Minibinder against an HTH marR-type domain-containing protein: mutant notes

The target is an HTH marR-type domain-containing protein from an unclassified Candidatus Micrarchaeota archaeon.

Target sequence: MDNLRPLLKLKACRSILALKDVTQEWYISKLAGQSEATYVFTTCLVRKLQNLGLVECKPKGRAKIVKLTEKGMSLANSLEDMVKLTKLSANP

Starting binder, 63 residues: SPMLNKIKKKIHAFLSKVAKVDPSAVPEMKAFVVKAVVENAGYSEKTAEEIVEEVYAEVKADQ

This is the structural model for those sequences.
């Protein structure tokens, strides 16, 4: 079942929230590093998010740059609000 | 309460967006939201579940 269930995982939340920082060029390996996730996990996550219309990927040389779509940013903002309601937030 | 209303609005916005993207994920996202409410607002799990179900009913009605 392809779905948003991966968002329940901490590494997926970290990845989506990292993508909110539009000042960064988020190559898959950089995103994986930020999330403390494997490259494979992150690649699979990005593919699912792209299929759901939440991210887009732009080629840059041999790499891909991952960015939130407008729909993806809207969801990420709401996800951040929910994460801030937990004690898992690093800082209020 | 103003704080409870603020929490309900955030839950509504989140579940509405999940429902638009992937309605099949809503049951599991409800569990995530219940945990967030218990941990931050100090409600019992039962009370948090009741709050989330109330908001979810509103989300469904707004579809």

Every structure and every statement about binding here comes from computational prediction; nothing has been measured.

The first mutant carries two swaps in helix 1 of the binder, Lys10 to Glu and Val21 to Met. In the starting design, Lys10 packs on the target's Asp81 and forms a salt bridge with it, while Val21 packs on the target's Leu4, Leu52, Leu54 and Lys71. The pair is predicted to strongly destabilize the complex, and the starting design remains the running best. The model gives no reliable placement for the mutant, so its new contacts can't be read. A likely reason is charge: Glu10 would put a negative side chain near the negative Asp81. The part played by Met21 stays unknown.

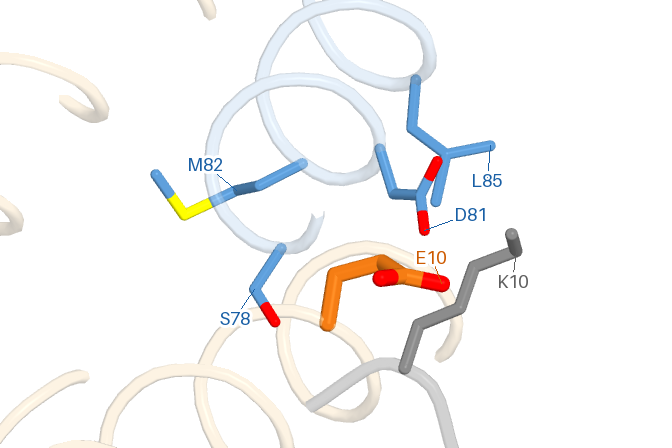
Close-up of Lys10 to Glu, with the old side chain in gray, the new one in orange and the target's Ser78, Asp81, Met82 and Leu85 in blue. In every panel, a dashed line is a polar contact in that particular model; the description keeps to bonds found in a majority of the models.

The next mutant swaps Phe14 to Ile in helix 1 and Glu28 to Phe in helix 2. Phe14 packs on the target's Leu75, Ser78, Leu79 and Met82. Glu28 packs on the target's Arg5 and Leu8 and pairs its charge with Arg5. Computed binding goes down sharply, and neither swap is kept. Again the predicted pose is too uncertain to show what the new residues touch. Phe28 can't form the salt bridge to Arg5, and Ile14 has no aromatic ring, so either change could contribute.

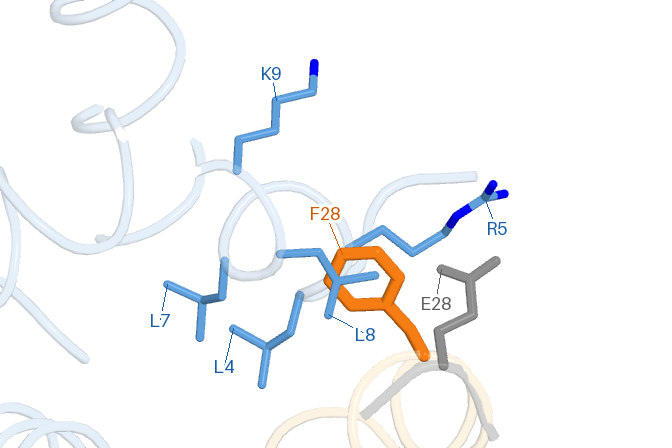
Close-up of Glu28 to Phe, the mutant laid onto the earlier design's pose, with the target's Leu4, Arg5, Leu7, Leu8 and Lys9.

Another mutant combines Ala13 to Gln in helix 1 with Phe32 to Leu in helix 2. Ala13 makes only slight contact with the target's Ser78, and Phe32 packs on the target's Leu8, Leu79 and Met82. Together the swaps are predicted to be deleterious, so the running best is unchanged. Gln13 touches Ser78 as lightly as Ala13 did. Leu32 now packs on the target's Cys13 alone, while the binder's Ile7 and Lys10 pick up Thr86 and Leu85. The contacts lost with the larger Phe32 may explain the drop, though the pair isn't separated.

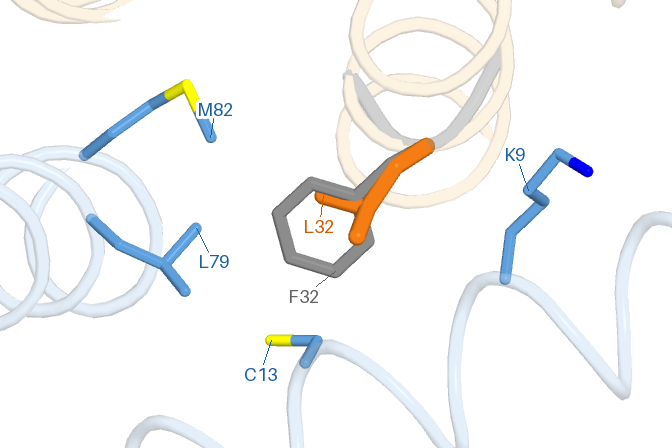
Close-up of Phe32 to Leu, the old binder laid onto the new pose, with the target's Lys9, Cys13, Leu79 and Met82.

Three swaps come next: Lys10 to Gln and Lys17 to Tyr in helix 1, and Glu39 to Asp in helix 2. Lys10 holds its salt bridge with the target's Asp81, Lys17 packs on the target's Ser74, Leu75 and Ser78, and Glu39 only grazes the target's Thr86. The mutant is predicted to destabilize the complex by a large margin, and all three swaps are dropped. No trustworthy pose shows the new contacts. Gln10 is polar but uncharged, so it can't replace the salt bridge; how much the other two swaps matter is unclear.

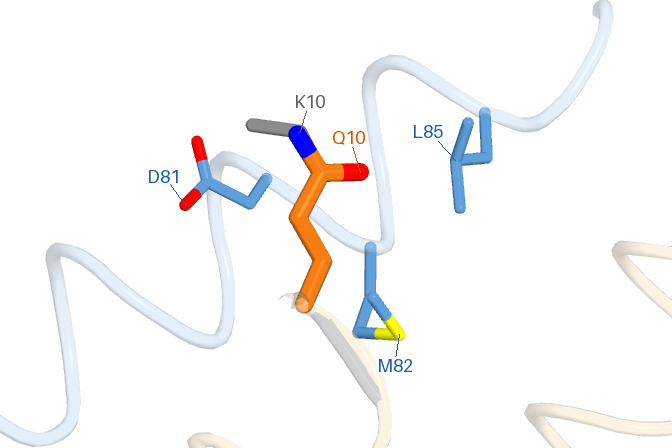
Close-up of Lys10 to Gln, the mutant laid onto the earlier design's pose, with the target's Asp81, Met82 and Leu85.

In another triple mutant, Phe14 becomes His and Lys17 becomes Pro in helix 1, and Asn40 becomes Ile in helix 2. Phe14 and Lys17 have the contacts already described, and Asn40 packs on the target's Leu85 and Thr86. This set is predicted to be strongly deleterious; the starting design still leads. The placement is too doubtful to read contacts from. Pro is a poor fit inside a helix, which makes Lys17 to Pro a plausible cause, but His14 is also more polar than Phe and may add to the loss.

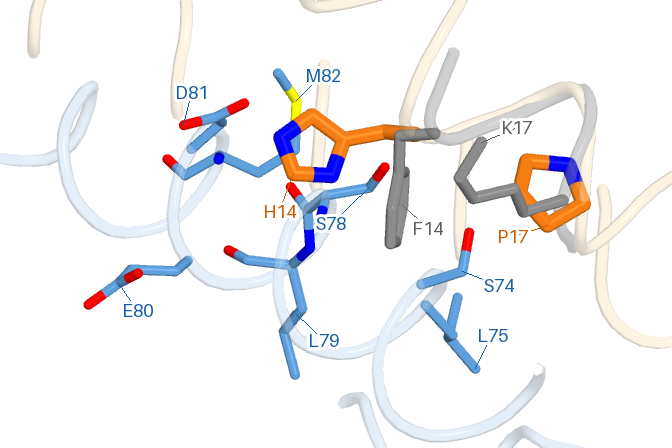
Close-up of Phe14 to His and Lys17 to Pro, the mutant laid onto the earlier design's pose, with the target's Ser74, Leu75, Ser78, Leu79, Glu80, Asp81 and Met82.

The same two helix 1 positions change again in a mutant with Phe14 to Trp and Lys17 to Phe. The old residues sit side by side on the target's surface, Phe14 on Leu75, Ser78, Leu79 and Met82, and Lys17 on Ser74, Leu75 and Ser78. Computed binding goes down by a wide margin, so both original residues stay. Once more the model doesn't commit to a pose. Trp keeps an aromatic ring but is bulkier than Phe, so size may be the trouble at position 14, while Phe17 gives up a positive charge.

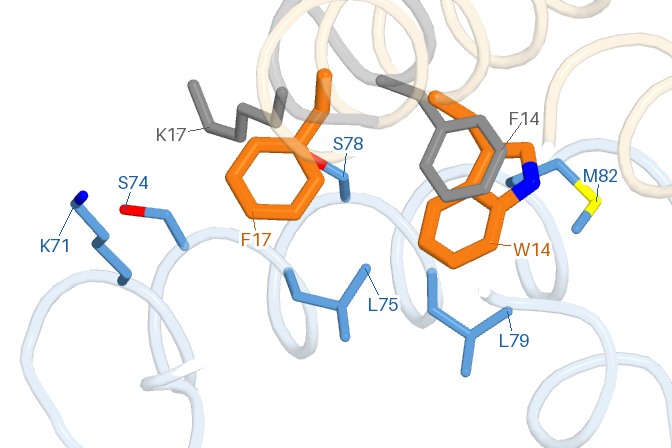
Close-up of Phe14 to Trp and Lys17 to Phe, with the target's Lys71, Ser74, Leu75, Ser78, Leu79 and Met82.

Phe14 to Leu is paired with Val18 to Ala, also in helix 1. Val18 packs on the target's Leu4, near the start of the target chain. The mutant is predicted to destabilize the complex, though less severely than the previous one, and the running best stands. Its new contacts are not reliably placed. Both swaps make a greasy side chain smaller, so less hydrophobic contact is the natural inference, without saying which position matters more.

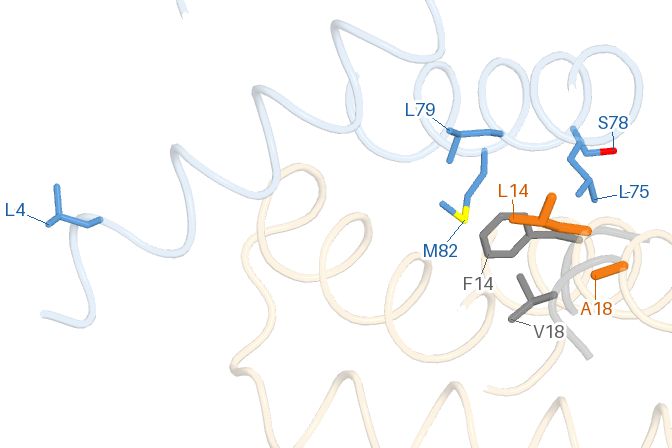
Close-up of Phe14 to Leu and Val18 to Ala, with the target's Leu4, Leu75, Ser78, Leu79 and Met82.

The next mutant has Ala13 to Asp in helix 1 and Val37 to Leu in helix 2. Ala13 has its slight contact with the target's Ser78, and Val37 has no steady contact with the target. The pair is predicted to stabilize the complex by a large margin, and both swaps carry forward into a new running best. Asp13 hydrogen-bonds to Ser78, while Leu37 just reaches Thr86. Elsewhere, Ile7 gains Thr86, Lys10 gains Leu85 and Phe32 gains Cys13, but Val21 loses Lys71. The polar match between Asp13 and Ser78 is a likely contributor, though Leu37 was never tested apart from it.

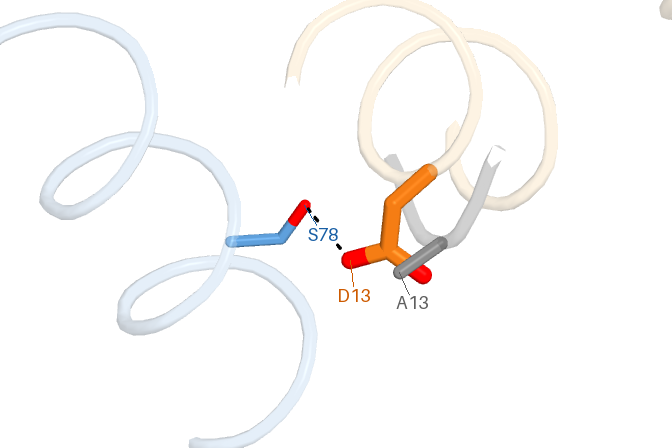
Close-up of Ala13 to Asp, with the target's Ser78.

On this new background, a mutant swaps Lys6 to Leu in helix 1 and Phe32 to Leu in helix 2. Lys6 lightly touches the target's Leu85. Phe32 now packs on the target's Leu10, Cys13, Leu79, Met82 and Val83. Computed binding goes down, and neither swap is kept. Leu6 touches Leu85 no more than Lys6 did, and Leu32 has only light contact with Lys9, Cys13, Leu79 and Met82. Contacts from Ile7 to Thr86 and from Met29 to Lys9 and Cys13 also disappear. The smaller side chain at 32 may leave this patch less well filled.

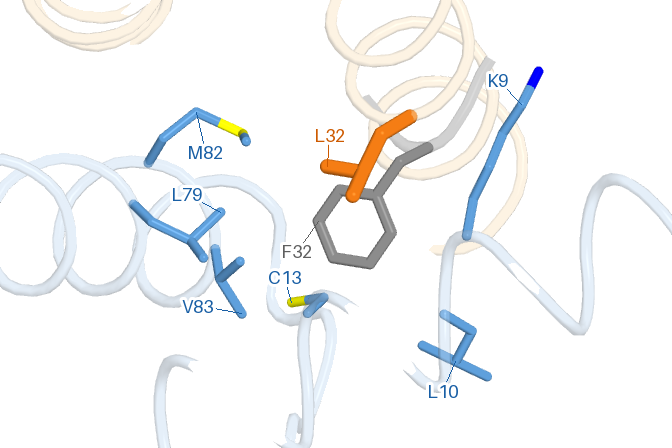
Close-up of Phe32 to Leu, with the target's Lys9, Leu10, Cys13, Leu79, Met82 and Val83.

Lys6 to Leu returns alongside Lys10 to Arg, both in helix 1, and Met29 to Val in helix 2. Lys10 packs on the target's Asp81, Met82 and Leu85 and keeps its salt bridge with Asp81; Met29 packs on the target's Lys9 and Cys13. The triple mutant is predicted to be deleterious, so the running best doesn't move. Arg10 touches the same three residues, but the salt bridge is no longer seen, even though the charge is kept. Val29 is shorter than Met and has no steady contact. Either loss could contribute.

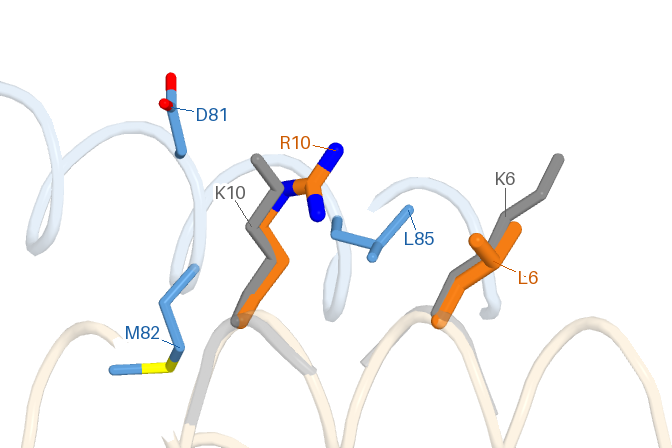
Close-up of Lys10 to Arg and Lys6 to Leu, with the target's Asp81, Met82 and Leu85.

A further mutant has Val21 to Ile in helix 1 and Ala36 to Ile in helix 2. Val21 packs on the target's Leu52 and Leu54, and Ala36 barely reaches Thr86. The pair is predicted to be neutral and isn't carried forward. Ile21 adds Lys71 and Leu75 to its contacts, and Ile36 packs properly on Thr86. Against that, Glu28 loses its salt bridge with Arg5, Met29 loses Cys13 and Phe32 loses Met82. Gains from the larger side chains may be offset by these losses.

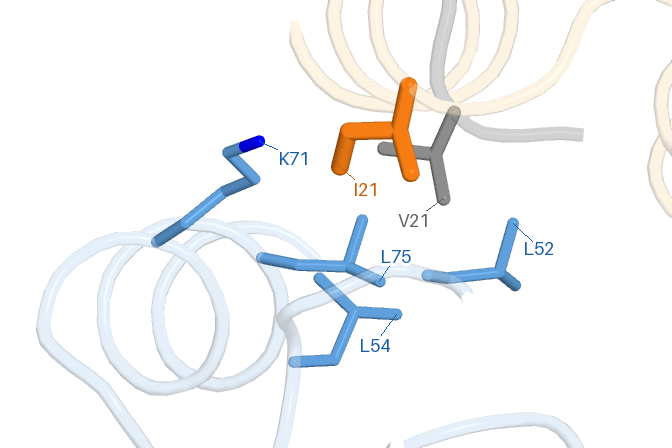
Close-up of Val21 to Ile, with the target's Leu52, Leu54, Lys71 and Leu75.

Next come Asp22 to Glu, in the loop between the helices, and Val33 to Ala in helix 2. Asp22 forms a salt bridge with the target's Lys48 and packs on Leu52, while Val33 packs on the target's Met82. Computed binding goes down, and both original residues are retained. Glu22 still packs on Leu52 but no longer pairs with Lys48, and Ala33 still touches Met82. Asp13 also loses its hydrogen bond to Ser78. Glu has the same charge as Asp but a longer side chain, so length may matter here; the smaller Ala33 may matter too.

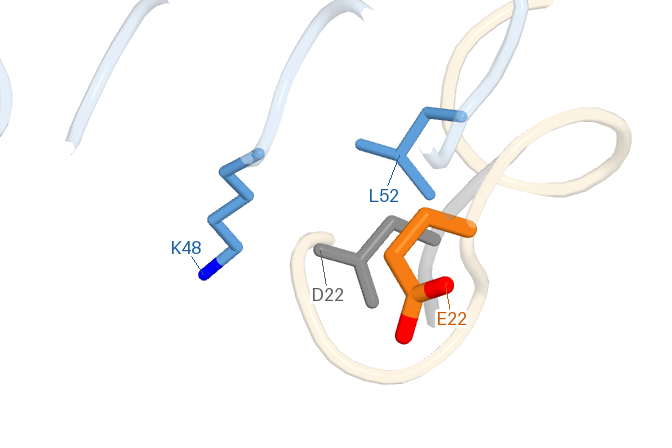
Close-up of Asp22 to Glu, with the target's Lys48 and Leu52.

Phe32 to Leu is now combined with Lys35 to Ala, both in helix 2. Phe32 packs on the target's Leu10, Cys13, Leu79, Met82 and Val83, and Lys35 has no steady target contact. This time the mutant is predicted to stabilize the complex, and both swaps join the running best. Leu32 keeps only Cys13, but Ala35 packs on Lys9, Val18 reaches Leu75 and Ala25 reaches Leu52. Glu28 moves its salt bridge from Arg5 to Lys48. Because Phe32 to Leu came with a drop in both earlier pairings, Lys35 to Ala probably helps, perhaps by removing a positive charge near Lys9. It was not tested alone.

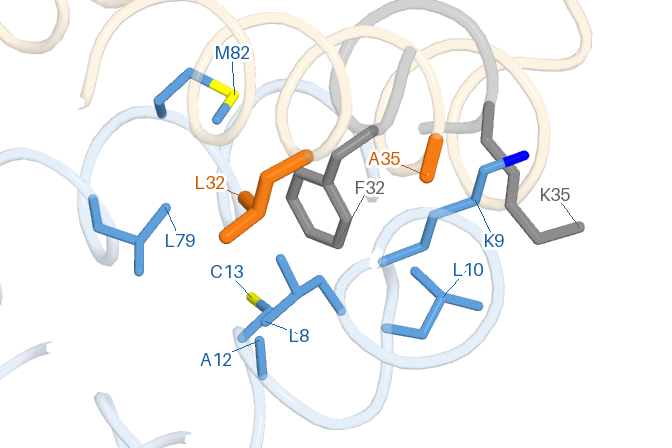
Close-up of Phe32 to Leu and Lys35 to Ala, with the target's Leu8, Lys9, Leu10, Ala12, Cys13, Leu79 and Met82.

Two helix 1 swaps follow, Lys9 to Ala and Val21 to Ile. The binder's Lys9 has no steady contact with the target, and Val21 now packs on the target's Leu54. Computed binding stays about level, and the running best is left as it was. Ala9 is still without contact, while Ile21 adds Lys71 and Leu75, and Lys17 gains Leu75. The extra hydrophobic contact brings no visible benefit, and the contacts don't explain why.

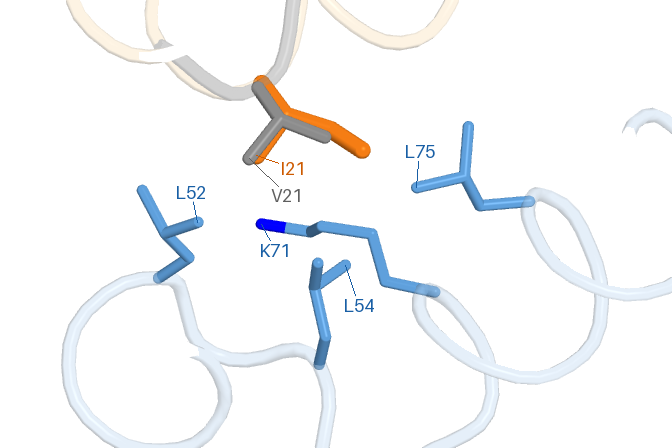
Close-up of Val21 to Ile, with the target's Leu52, Leu54, Lys71 and Leu75.

Ile7 to Tyr and Phe14 to Leu, both in helix 1, make up the next mutant. Ile7 packs on the target's Leu85 and Thr86. Phe14 packs on Leu75, Ser78 and Leu79, and its backbone hydrogen-bonds to Ser78. The complex is predicted to be heavily destabilized, and both swaps are discarded. Tyr7 and Leu14 pack on the same residues as before, but the backbone hydrogen bond at position 14 is gone and Ala41 loses Thr86. Losing the aromatic ring at 14 may matter, yet the contact changes look small for so large a drop.

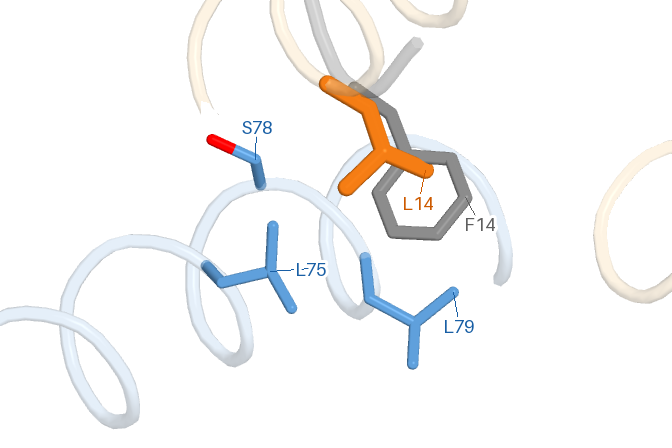
Close-up of Phe14 to Leu, with the target's Leu75, Ser78 and Leu79.

Another mutant takes Lys9 to Ala and Ala19 to Asp in helix 1, with Ala36 to Ile in helix 2. Neither Lys9 nor Ala19 has a steady target contact, while Ala36 packs on the target's Met82. The set is predicted to be beneficial, and all three swaps enter the running best. Ala9 and Asp19 remain without contact, but Ile36 packs on Cys13, Val83 and Thr86. Met3 gains Leu85, Phe14 regains Met82 and Lys17 gains Leu75, while Lys10 loses Leu85 and Ala41 loses Thr86. The larger hydrophobic Ile36 is a plausible contributor, but nothing isolates it from its partners.

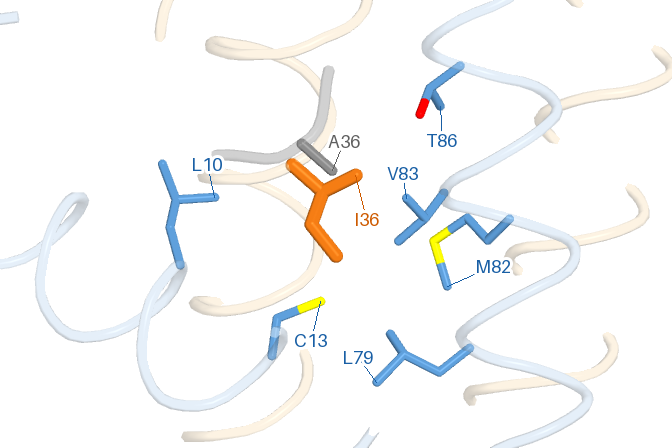
Close-up of Ala36 to Ile, with the target's Leu10, Cys13, Leu79, Met82, Val83 and Thr86.

That mutant is the overall best, and its predicted binding is far better than that of the starting design. It differs by Lys9 to Ala, Ala13 to Asp, Ala19 to Asp, Phe32 to Leu, Lys35 to Ala, Ala36 to Ile and Val37 to Leu.

Best design: SPMLNKIKAKIHDFLSKVDKVDPSAVPEMKALVVAILVENAGYSEKTAEEIVEEVYAEVKADQ

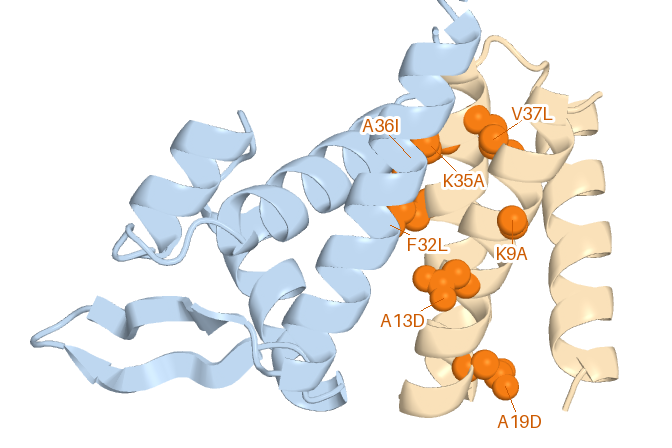
The whole complex, target in pale blue and binder in pale orange, with the side chains that differ from the starting design as orange spheres.

What this target wants, as far as the predictions go, is a greasy helical face with a few well-placed charges. In helix 1, they favor keeping Phe14 against Leu75, Ser78, Leu79 and Met82: Ile, His, Trp and Leu all came with losses, though always beside another swap. Lys10 suits Asp81, and Glu, Gln and even Arg accompanied drops. Keeping Lys17 is also favored over Tyr, Pro or Phe. Asp13 offers a polar partner for Ser78, where Gln showed no such gain. Position 21 wants a medium hydrophobic residue; Val and Ile look interchangeable.

In the loop, Asp22 looks a safer choice than Glu. In helix 2, the best design uses small or medium hydrophobic residues, with Leu32 near Cys13, Ala35 near Lys9 and Ile36 against Cys13, Val83 and Thr86. Leu32 is favored only together with Ala35, and Ile36 was neutral in one combination and part of a gain in another. Glu28 can pair with Arg5 or Lys48, so an acid fits there better than Phe. The predictions advise against putting negative charge beside Asp81, breaking helix 1 with Pro, or trimming or enlarging the ring at position 14. Most swaps were tested in company, so these remain leanings rather than rules.